# Side-chain swaps in a minibinder against Cmr5

The target is the CRISPR type III-B/RAMP module-associated protein Cmr5 from Paenibacillus.

Target sequence: MKSVAHTYAEKALHSIRQIESSSNDKEYGRLCQLFPSMLLVNGLRLTVAFFRSKAGSDPSSNHGRYLSDMEAALGISSWEKELSSPHMTEYRDLSQRTLKAAVWFKRYAEAILRVEASDSMDA

Starting binder: SKYITAEQLNPIFQKLEKRLAKDKSEDAERKIEEVKYGGKLLRKVYRLEGGRITYRQVKFFLRELLQ

In silico complex, binder last:
């Protein structure tokens, strides 16, 4: 039986492999760096709302794709349903699990898509 | 950081949409749609968070949408 961390790593790697060498893989990689930082500063609901706002009705955009890939990694069916719940314990648990999964996405984006903190900050 | 009040939050999107309606750039229509949709989502988050959203967080959210 796989650990939770092993599952997040496996799902993140799969998502990174699927985007690898596409014309927009660098943007997806930068989103992998942005998401955990934004989550820590702004909280989960606001971070997901931002990504949804940028995606609009286009789930194939990199913002939309990132949110869908994270749903798969977390084993949730819908951000809308999960984040509309008023139960703070479940929200905190989801936020913690999301951060753990997002760190794997960032690690693989940096290793495989070759995005670096210096690249994202452009001197 | 201070929490934004509902009285401060609601007019921000209306004012921004009016400003964008005067914008003649080729991005104006896309930005208007992003602001309308992002505003809807942000107001939902505001209710779910019990009003615990700071002015700085709203400003950041809107600035990033407009880029």
């Amino acid at each position: 039986m796989k650990s939770v961390a092993h599952t997040y790593a496996e799902k993140a790697l799969h998502s990174i492999r699927q985007i690898e060498s596409s014309s927009n893989d660098k943007e997806y990689g930068r989103l992998c760096q942005l998401f955990p930082s934004m989550l820590l500063v702004n909280g989960l609901r606001l971070t997901v709302a931002f990504f949804r706002s940028k995606a609009g009705s286009d789930p194939s955009s990199n913002h939309g794709r990132y949110l869908s890939d994270m749903e798969a990694a977390l084993g949730i069916s819908s951000w809308e349903k999960e984040l509309s719940s008023p139960h703070m314990t479940e929200y905190r648990d989801l936020s913690q699990r999301t951060l753990k999964a997002a760190v794997w996405f960032k690690r693989y984006a940096e290793a495989i898509l070759r995005v670096e903190a210096s690249d994202s900050m452009d001197a | 950081s201070k929490y934004i009040t509902a009285e401060q939050l609601n007019p921000i999107f209306q004012k921004l949409e009016k400003r964008l309606a005067k914008d003649k750039s080729e991005d104006a229509e896309r930005k208007i749609e992003e602001v309308k949709y992002g505003g809807k989502l942000l107001r939902k988050v505001y209710r779910l968070e019990g009003g615990r959203i700071t002015y700085r967080q709203v400003k950041f959210f809107l600035r990033e949408l407009l880029q």

All structures and binding outcomes here are computed predictions, with no experiment behind them.

## p.Leu42Ala/p.Leu48Tyr

Is this variant better, worse or the same as the starting design, our first reference, for binding the target?

Prediction: Worse. In binder helix 2, Ala42 loses leucine's slight touch on target Leu46, while Tyr48 keeps leucine's packing against target Arg45 and Ser84. Contacts gained elsewhere do not rescue the variant, and neither swap can be blamed individually.

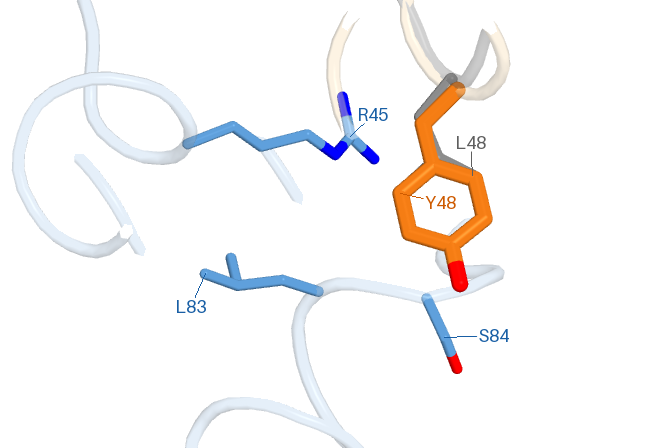
The p.Leu48Tyr swap beside target Arg45, Leu83 and Ser84, with the old side chain gray, the new one orange and target residues blue. Throughout, dashed lines are the polar contacts of just the one model drawn; only those that persist from model to model count as bonds in the text.

## p.Glu34Gln

Would this variant be preferred over the reference for engaging the target?

Prediction: Yes, it binds far better and becomes the reference. In helix 2, Glu34 forms a salt bridge with target Lys54, whereas Gln34 only brushes target Ser53 and Lys54. However, binder Gln67 gains a backbone hydrogen bond with that lysine, and binder Arg30 no longer holds a like charge near it. A neutral amide may let this region settle more comfortably.

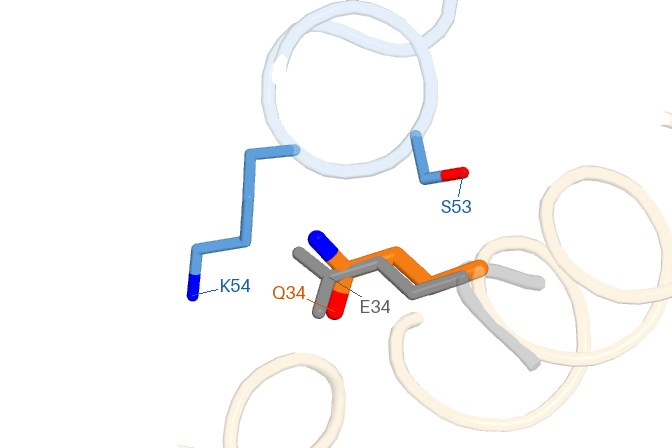
The p.Glu34Gln swap with target Ser53 and Lys54.

## p.Tyr37Phe

Would this swap be considered an affinity-maturing change?

Prediction: No, affinity stays about flat, and the reference stands. Tyr37, in helix 2, hydrogen-bonds to target Arg52 and packs against Arg52, Ser53 and Gly56. Phenylalanine keeps only the last two contacts, suggesting that the ring matters more than its hydroxyl.

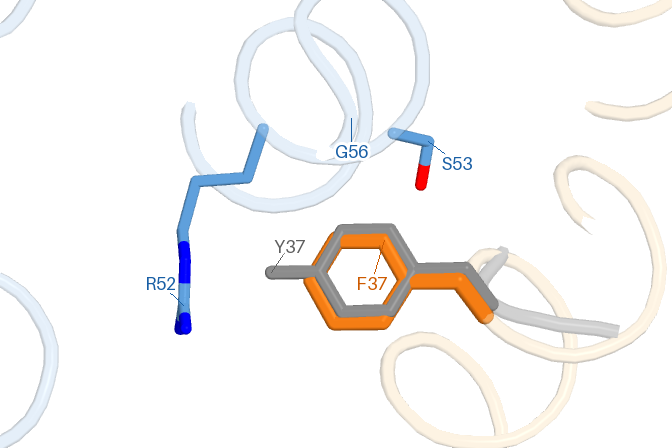
The p.Tyr37Phe swap with target Arg52, Ser53 and Gly56.

## p.Val45Tyr

Does this variant bind better, worse or the same as the reference?

Prediction: Worse, so Val45 stays. This helix 2 valine rests against target Arg45 and Leu46. Tyrosine keeps Arg45, loses Leu46 and reaches Ala49 and Leu83. Meanwhile, binder Tyr37 and Gln67 lose their hydrogen bonds with the target, so the bulky ring may disturb how the binder sits.

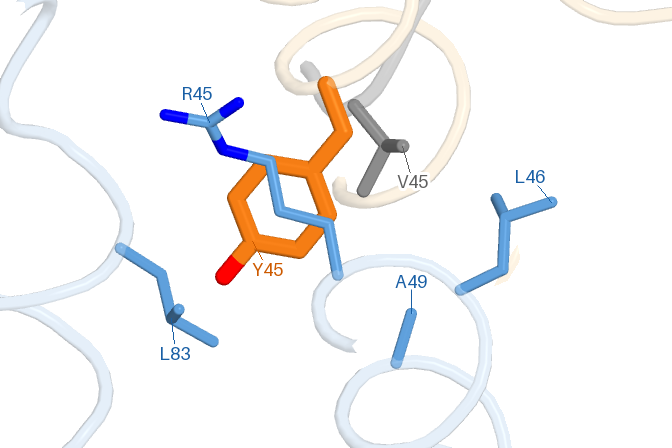
The p.Val45Tyr swap with target Arg45, Leu46, Ala49 and Leu83.

## p.Gln34Asp

Would this variant be favored over the reference?

Prediction: No, the reference binds far better. Aspartate loses glutamine's light contact with target Ser53 and Lys54. Binder Tyr37 also loses its hydrogen bond, although binder Glu49 gains one to target Tyr91. With both acids trailing glutamine, negative charge appears unwelcome at position 34 despite the nearby lysine.

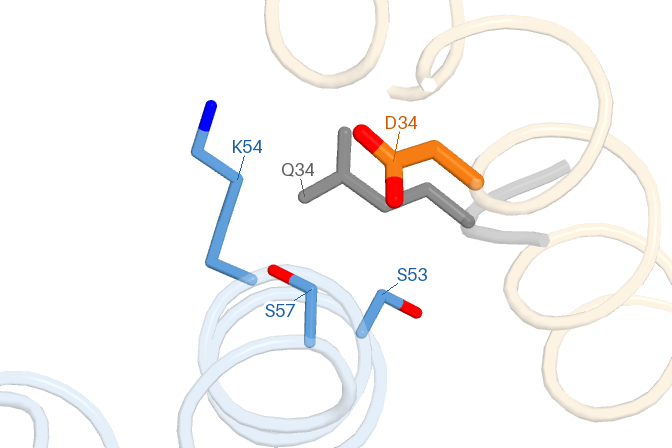
The p.Gln34Asp swap with target Ser53, Lys54 and Ser57.

## p.Val45Ile

Does this swap mature affinity?

Prediction: No, it erodes affinity and is dropped. Isoleucine meets the same target residues as valine, Arg45 and Leu46, but binder Tyr37 slips off target Gly56. Both larger replacements fare worse, which suggests little spare room at binder position 45.

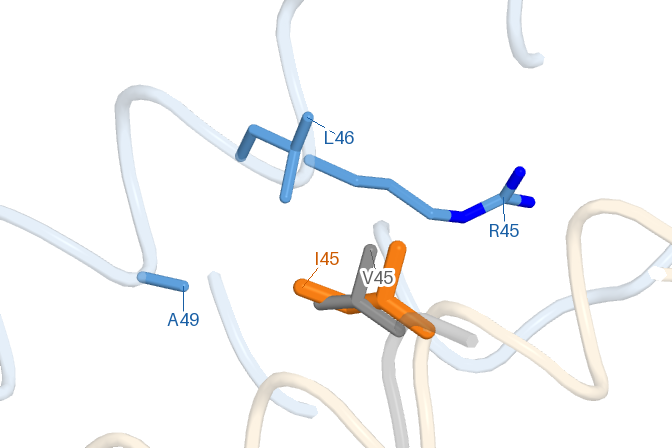
The p.Val45Ile swap with target Arg45, Leu46 and Ala49.

## p.Glu49Ala

Is this variant better, worse or the same for binding the target?

Prediction: Worse, so Glu49 stays. Alanine cannot replace this helix 2 residue's salt bridge with target Arg45 and makes no lasting contact. The bridge from binder Lys44 to target Glu80 also disappears, as does binder Tyr37's hydrogen bond. A polar partner for the arginine probably helps steady the helix on the target.

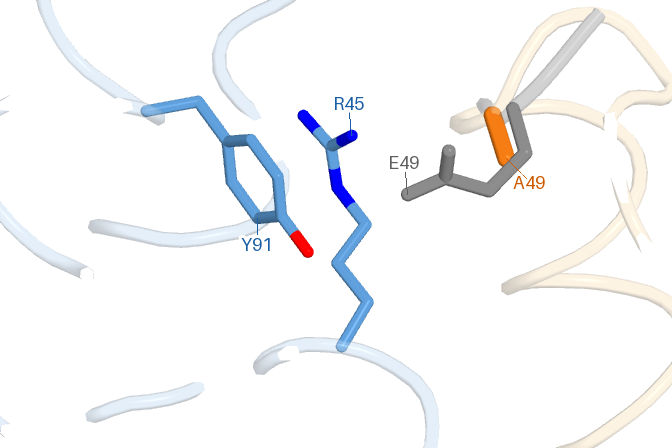
The p.Glu49Ala swap with target Arg45 and Tyr91.

## p.Gln14Asp/p.Ile32Leu

Would this variant be preferred over the reference?

Prediction: No, the two bind about equally, and the reference stays. Neither position 14 in helix 1 nor position 32 in helix 2 contacts the target steadily, before or after. Binder Arg30 returns near target Lys54 without evident cost, so relief of that repulsion is unlikely to explain the earlier Gln34 gain alone.

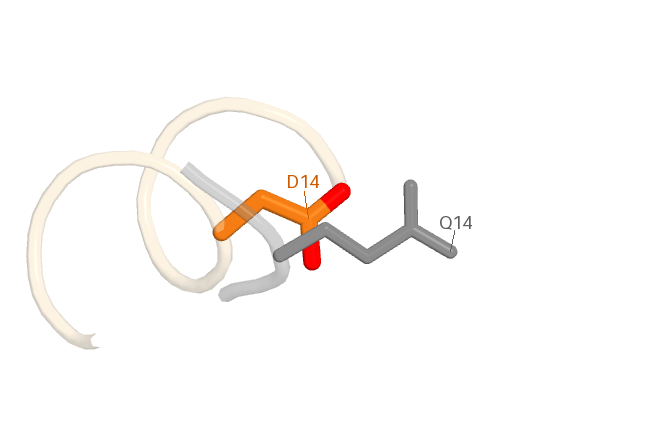
The p.Gln14Asp swap, with no target residue close enough to draw.

## p.Leu48Phe

Would this count as an affinity-maturing swap?

Prediction: No, it erodes affinity sharply, so Leu48 stays. Phenylalanine still packs against target Arg45 and Ser84, but binder Lys44 loses its hydrogen bond to that serine, and binder Tyr37 loses its bond to target Arg52. A rigid ring may fit less well than leucine, in keeping with the earlier variant carrying Tyr48.

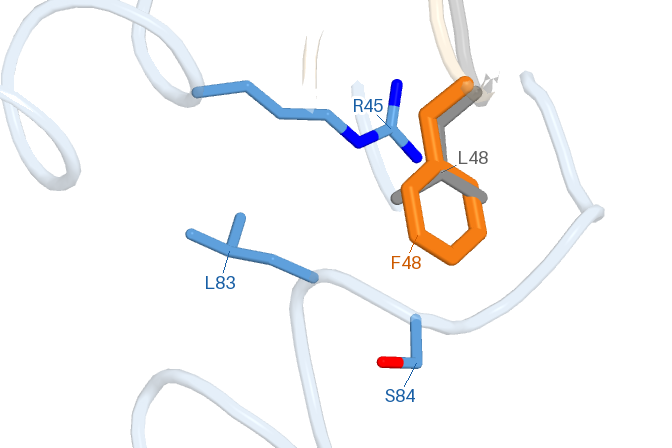
The p.Leu48Phe swap with target Arg45, Leu83 and Ser84.

## p.Gly38Ala/p.Phe60Asn

Compared with the reference, is binding better, worse or the same?

Prediction: Better, and both swaps enter the new reference. In helix 2, Ala38 grazes target Ser53 just as glycine does. In helix 3, Asn60 gives up phenylalanine's packing on target Met38.

The gains appear elsewhere. Binder Gln34 hydrogen-bonds to the backbone of target Ser53, binder Phe61 packs against that serine, and binder Leu65 replaces Gln67 in a backbone hydrogen bond with target Lys54. Alanine may stabilize its helix, or removing the ring may let helix 3 settle, but the two effects cannot be separated.

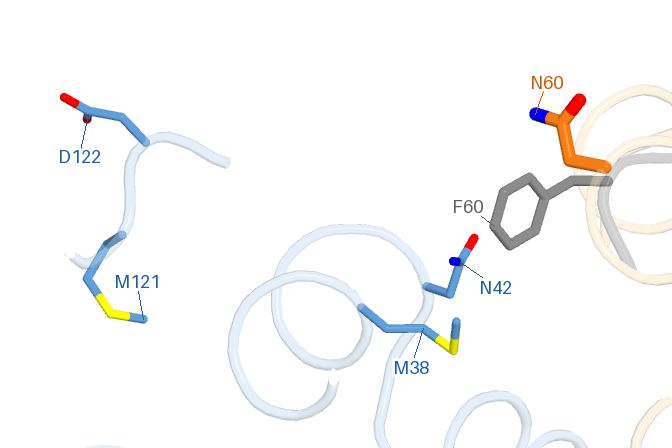
The p.Phe60Asn swap with target Met38, Asn42, Met121 and Asp122.

## p.Glu49His/p.Glu64Asp

Would this variant be chosen over the reference for engaging the target?

Prediction: No, neither binds clearly better, and the reference holds. Glu49 forms a salt bridge with target Arg45 and a hydrogen bond with target Tyr91. Histidine instead hydrogen-bonds to and packs against the arginine, suggesting that a polar contact can suffice. In helix 3, Asp64 keeps glutamate's packing on target Phe50 but loses its backbone hydrogen bond with target Lys54.

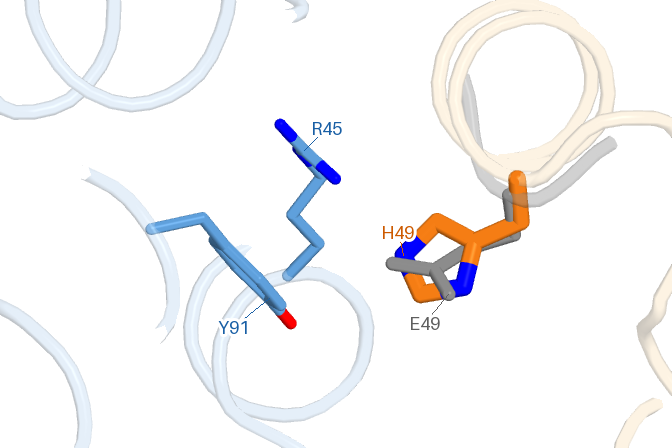
The p.Glu49His swap with target Arg45 and Tyr91.

## p.Ser25Glu/p.Asp27Ser

Do these swaps mature affinity?

Prediction: No, affinity stays roughly level, and neither is kept. Both sit in a binder loop with no steady target contact before or after, so moving the negative charge probably leaves the interface undisturbed.

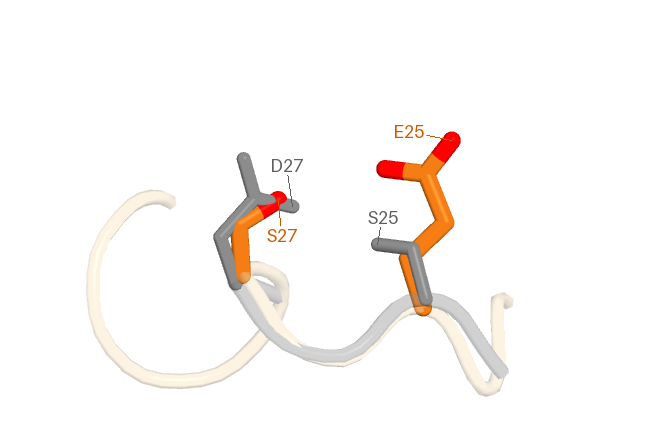
The p.Ser25Glu/p.Asp27Ser swaps, with no target residue close enough to draw.

## p.Lys44Glu/p.Glu64Met

Does this variant bind better, worse or the same as the reference?

Prediction: About the same, so the reference remains. Reversing the charge at position 44, in helix 2, removes the salt bridge to target Glu80 and the hydrogen bond to target Ser84. Met64 loses the backbone hydrogen bond with target Lys54 but extends its packing from Phe50 to target Leu34 and Met38. The added hydrophobic contact may offset the losses, or both swaps may matter little.

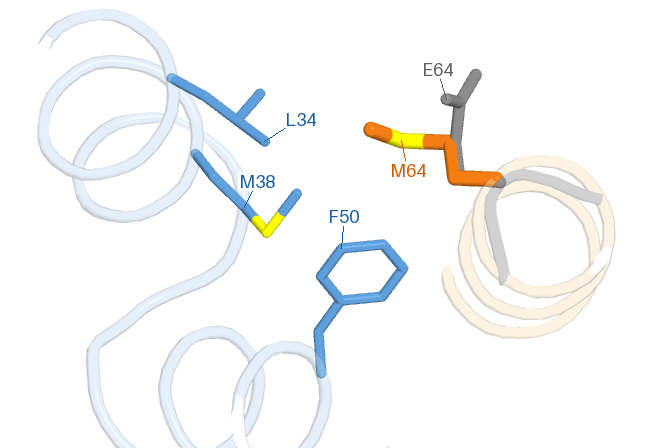
The p.Glu64Met swap with target Leu34, Met38 and Phe50.

## p.Tyr37Glu/p.Leu48Tyr

Would this variant be preferred over the reference?

Prediction: No, the reference binds better. Glu37 only skims target Arg52 and Ser53, losing tyrosine's hydrogen bond and broad packing. Tyr48 keeps leucine's contacts with target Arg45 and Ser84, but binder Lys44 loses its bond to the serine, as it does with Phe48. Either swap could contribute to the decline.

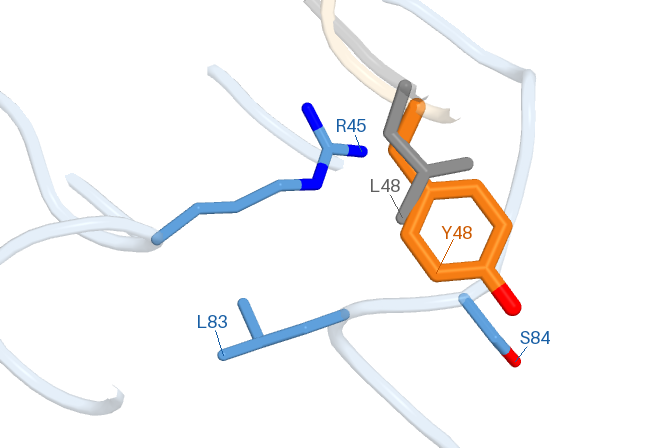
The p.Leu48Tyr swap with target Arg45, Leu83 and Ser84.

## p.Leu41Lys

Is this an affinity-maturing change?

Prediction: No, affinity falls steeply, so Leu41 stays. This helix 2 leucine packs against target Ala49 and Arg52. Lysine trades both contacts for a salt bridge with target Glu80, and binder Phe61 loses contact with target Ser53. The new charge pair seems a poor substitute for nonpolar packing in the middle of the interface.

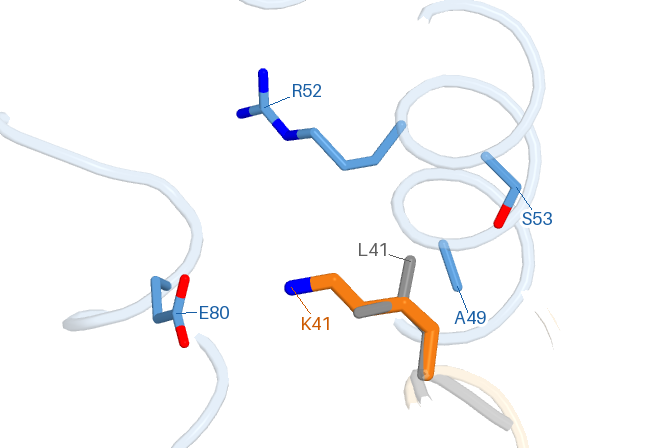
The p.Leu41Lys swap with target Ala49, Arg52, Ser53 and Glu80.

## p.Ile53Leu

Is this variant better, worse or the same for binding?

Prediction: About the same, and Ile53 is retained. Either side chain packs against target Leu46 from this binder loop, so the branching pattern seems unimportant. Binder Gln34 loses its hydrogen bond to the target's Ser53 backbone without a clear penalty.

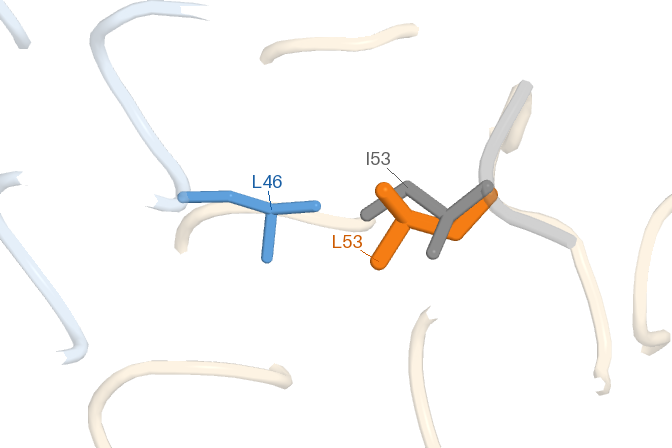
The p.Ile53Leu swap with target Leu46.

## p.Glu49Trp/p.Phe61Leu

Would this variant be favored over the reference for engaging the target?

Prediction: No, the reference binds far better and is kept. The swaps remove the glutamate that pairs with target Arg45 and Tyr91, and the helix 3 ring that covers target Leu46, Ala49, Phe50 and Ser53. The variant's placement on the target is too uncertain to describe new contacts, and either swap could be responsible.

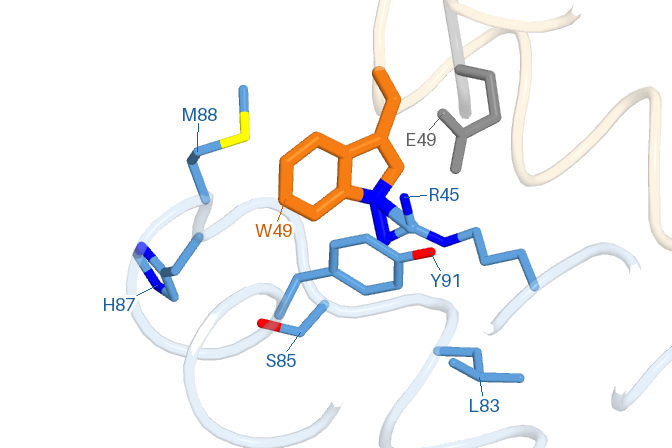
The p.Glu49Trp swap with target Arg45, Leu83, Ser85, His87, Met88 and Tyr91.

## The resulting binder

The best design is p.Glu34Gln/p.Gly38Ala/p.Phe60Asn. It is predicted to bind far better than the starting design, with a confidently modelled interface.

Final binder: SKYITAEQLNPIFQKLEKRLAKDKSEDAERKIEQVKYAGKLLRKVYRLEGGRITYRQVKNFLRELLQ

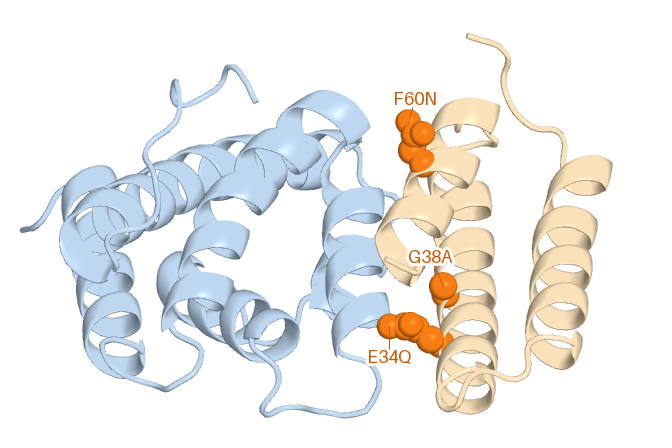
The final complex, with the target pale blue, the binder pale orange and side chains that differ from the start as orange spheres.

## What this target wants from a binder

The predictions favor compact aliphatic side chains along binder helix 2: Leu41 against target Ala49 and Arg52, Val45 against target Arg45 and Leu46, and Leu48 against target Arg45 and Ser84. Binder Phe61 and an isoleucine or leucine at 53 extend this packing, though Phe61 is never changed alone.

Near target Arg52 to Gly56, they favor neutral glutamine at binder position 34 and an aromatic ring at 37. Binder position 49 appears to need a polar partner for target Arg45, such as glutamate or perhaps histidine. Ala38 and Asn60 are supported as a pair. Binder Gln57 hydrogen-bonds to target Asn42 and Leu65 meets target Lys54, both untested, while positions 44 and 64 tolerate joint replacement.

The modelled outcomes argue against acids at binder position 34, lysine at 41, larger side chains at 45, rings at 48 and alanine at 49. They also caution against judging by salt bridges alone: losing one accompanies the largest predicted gain, while adding one at the expense of packing accompanies a large predicted loss.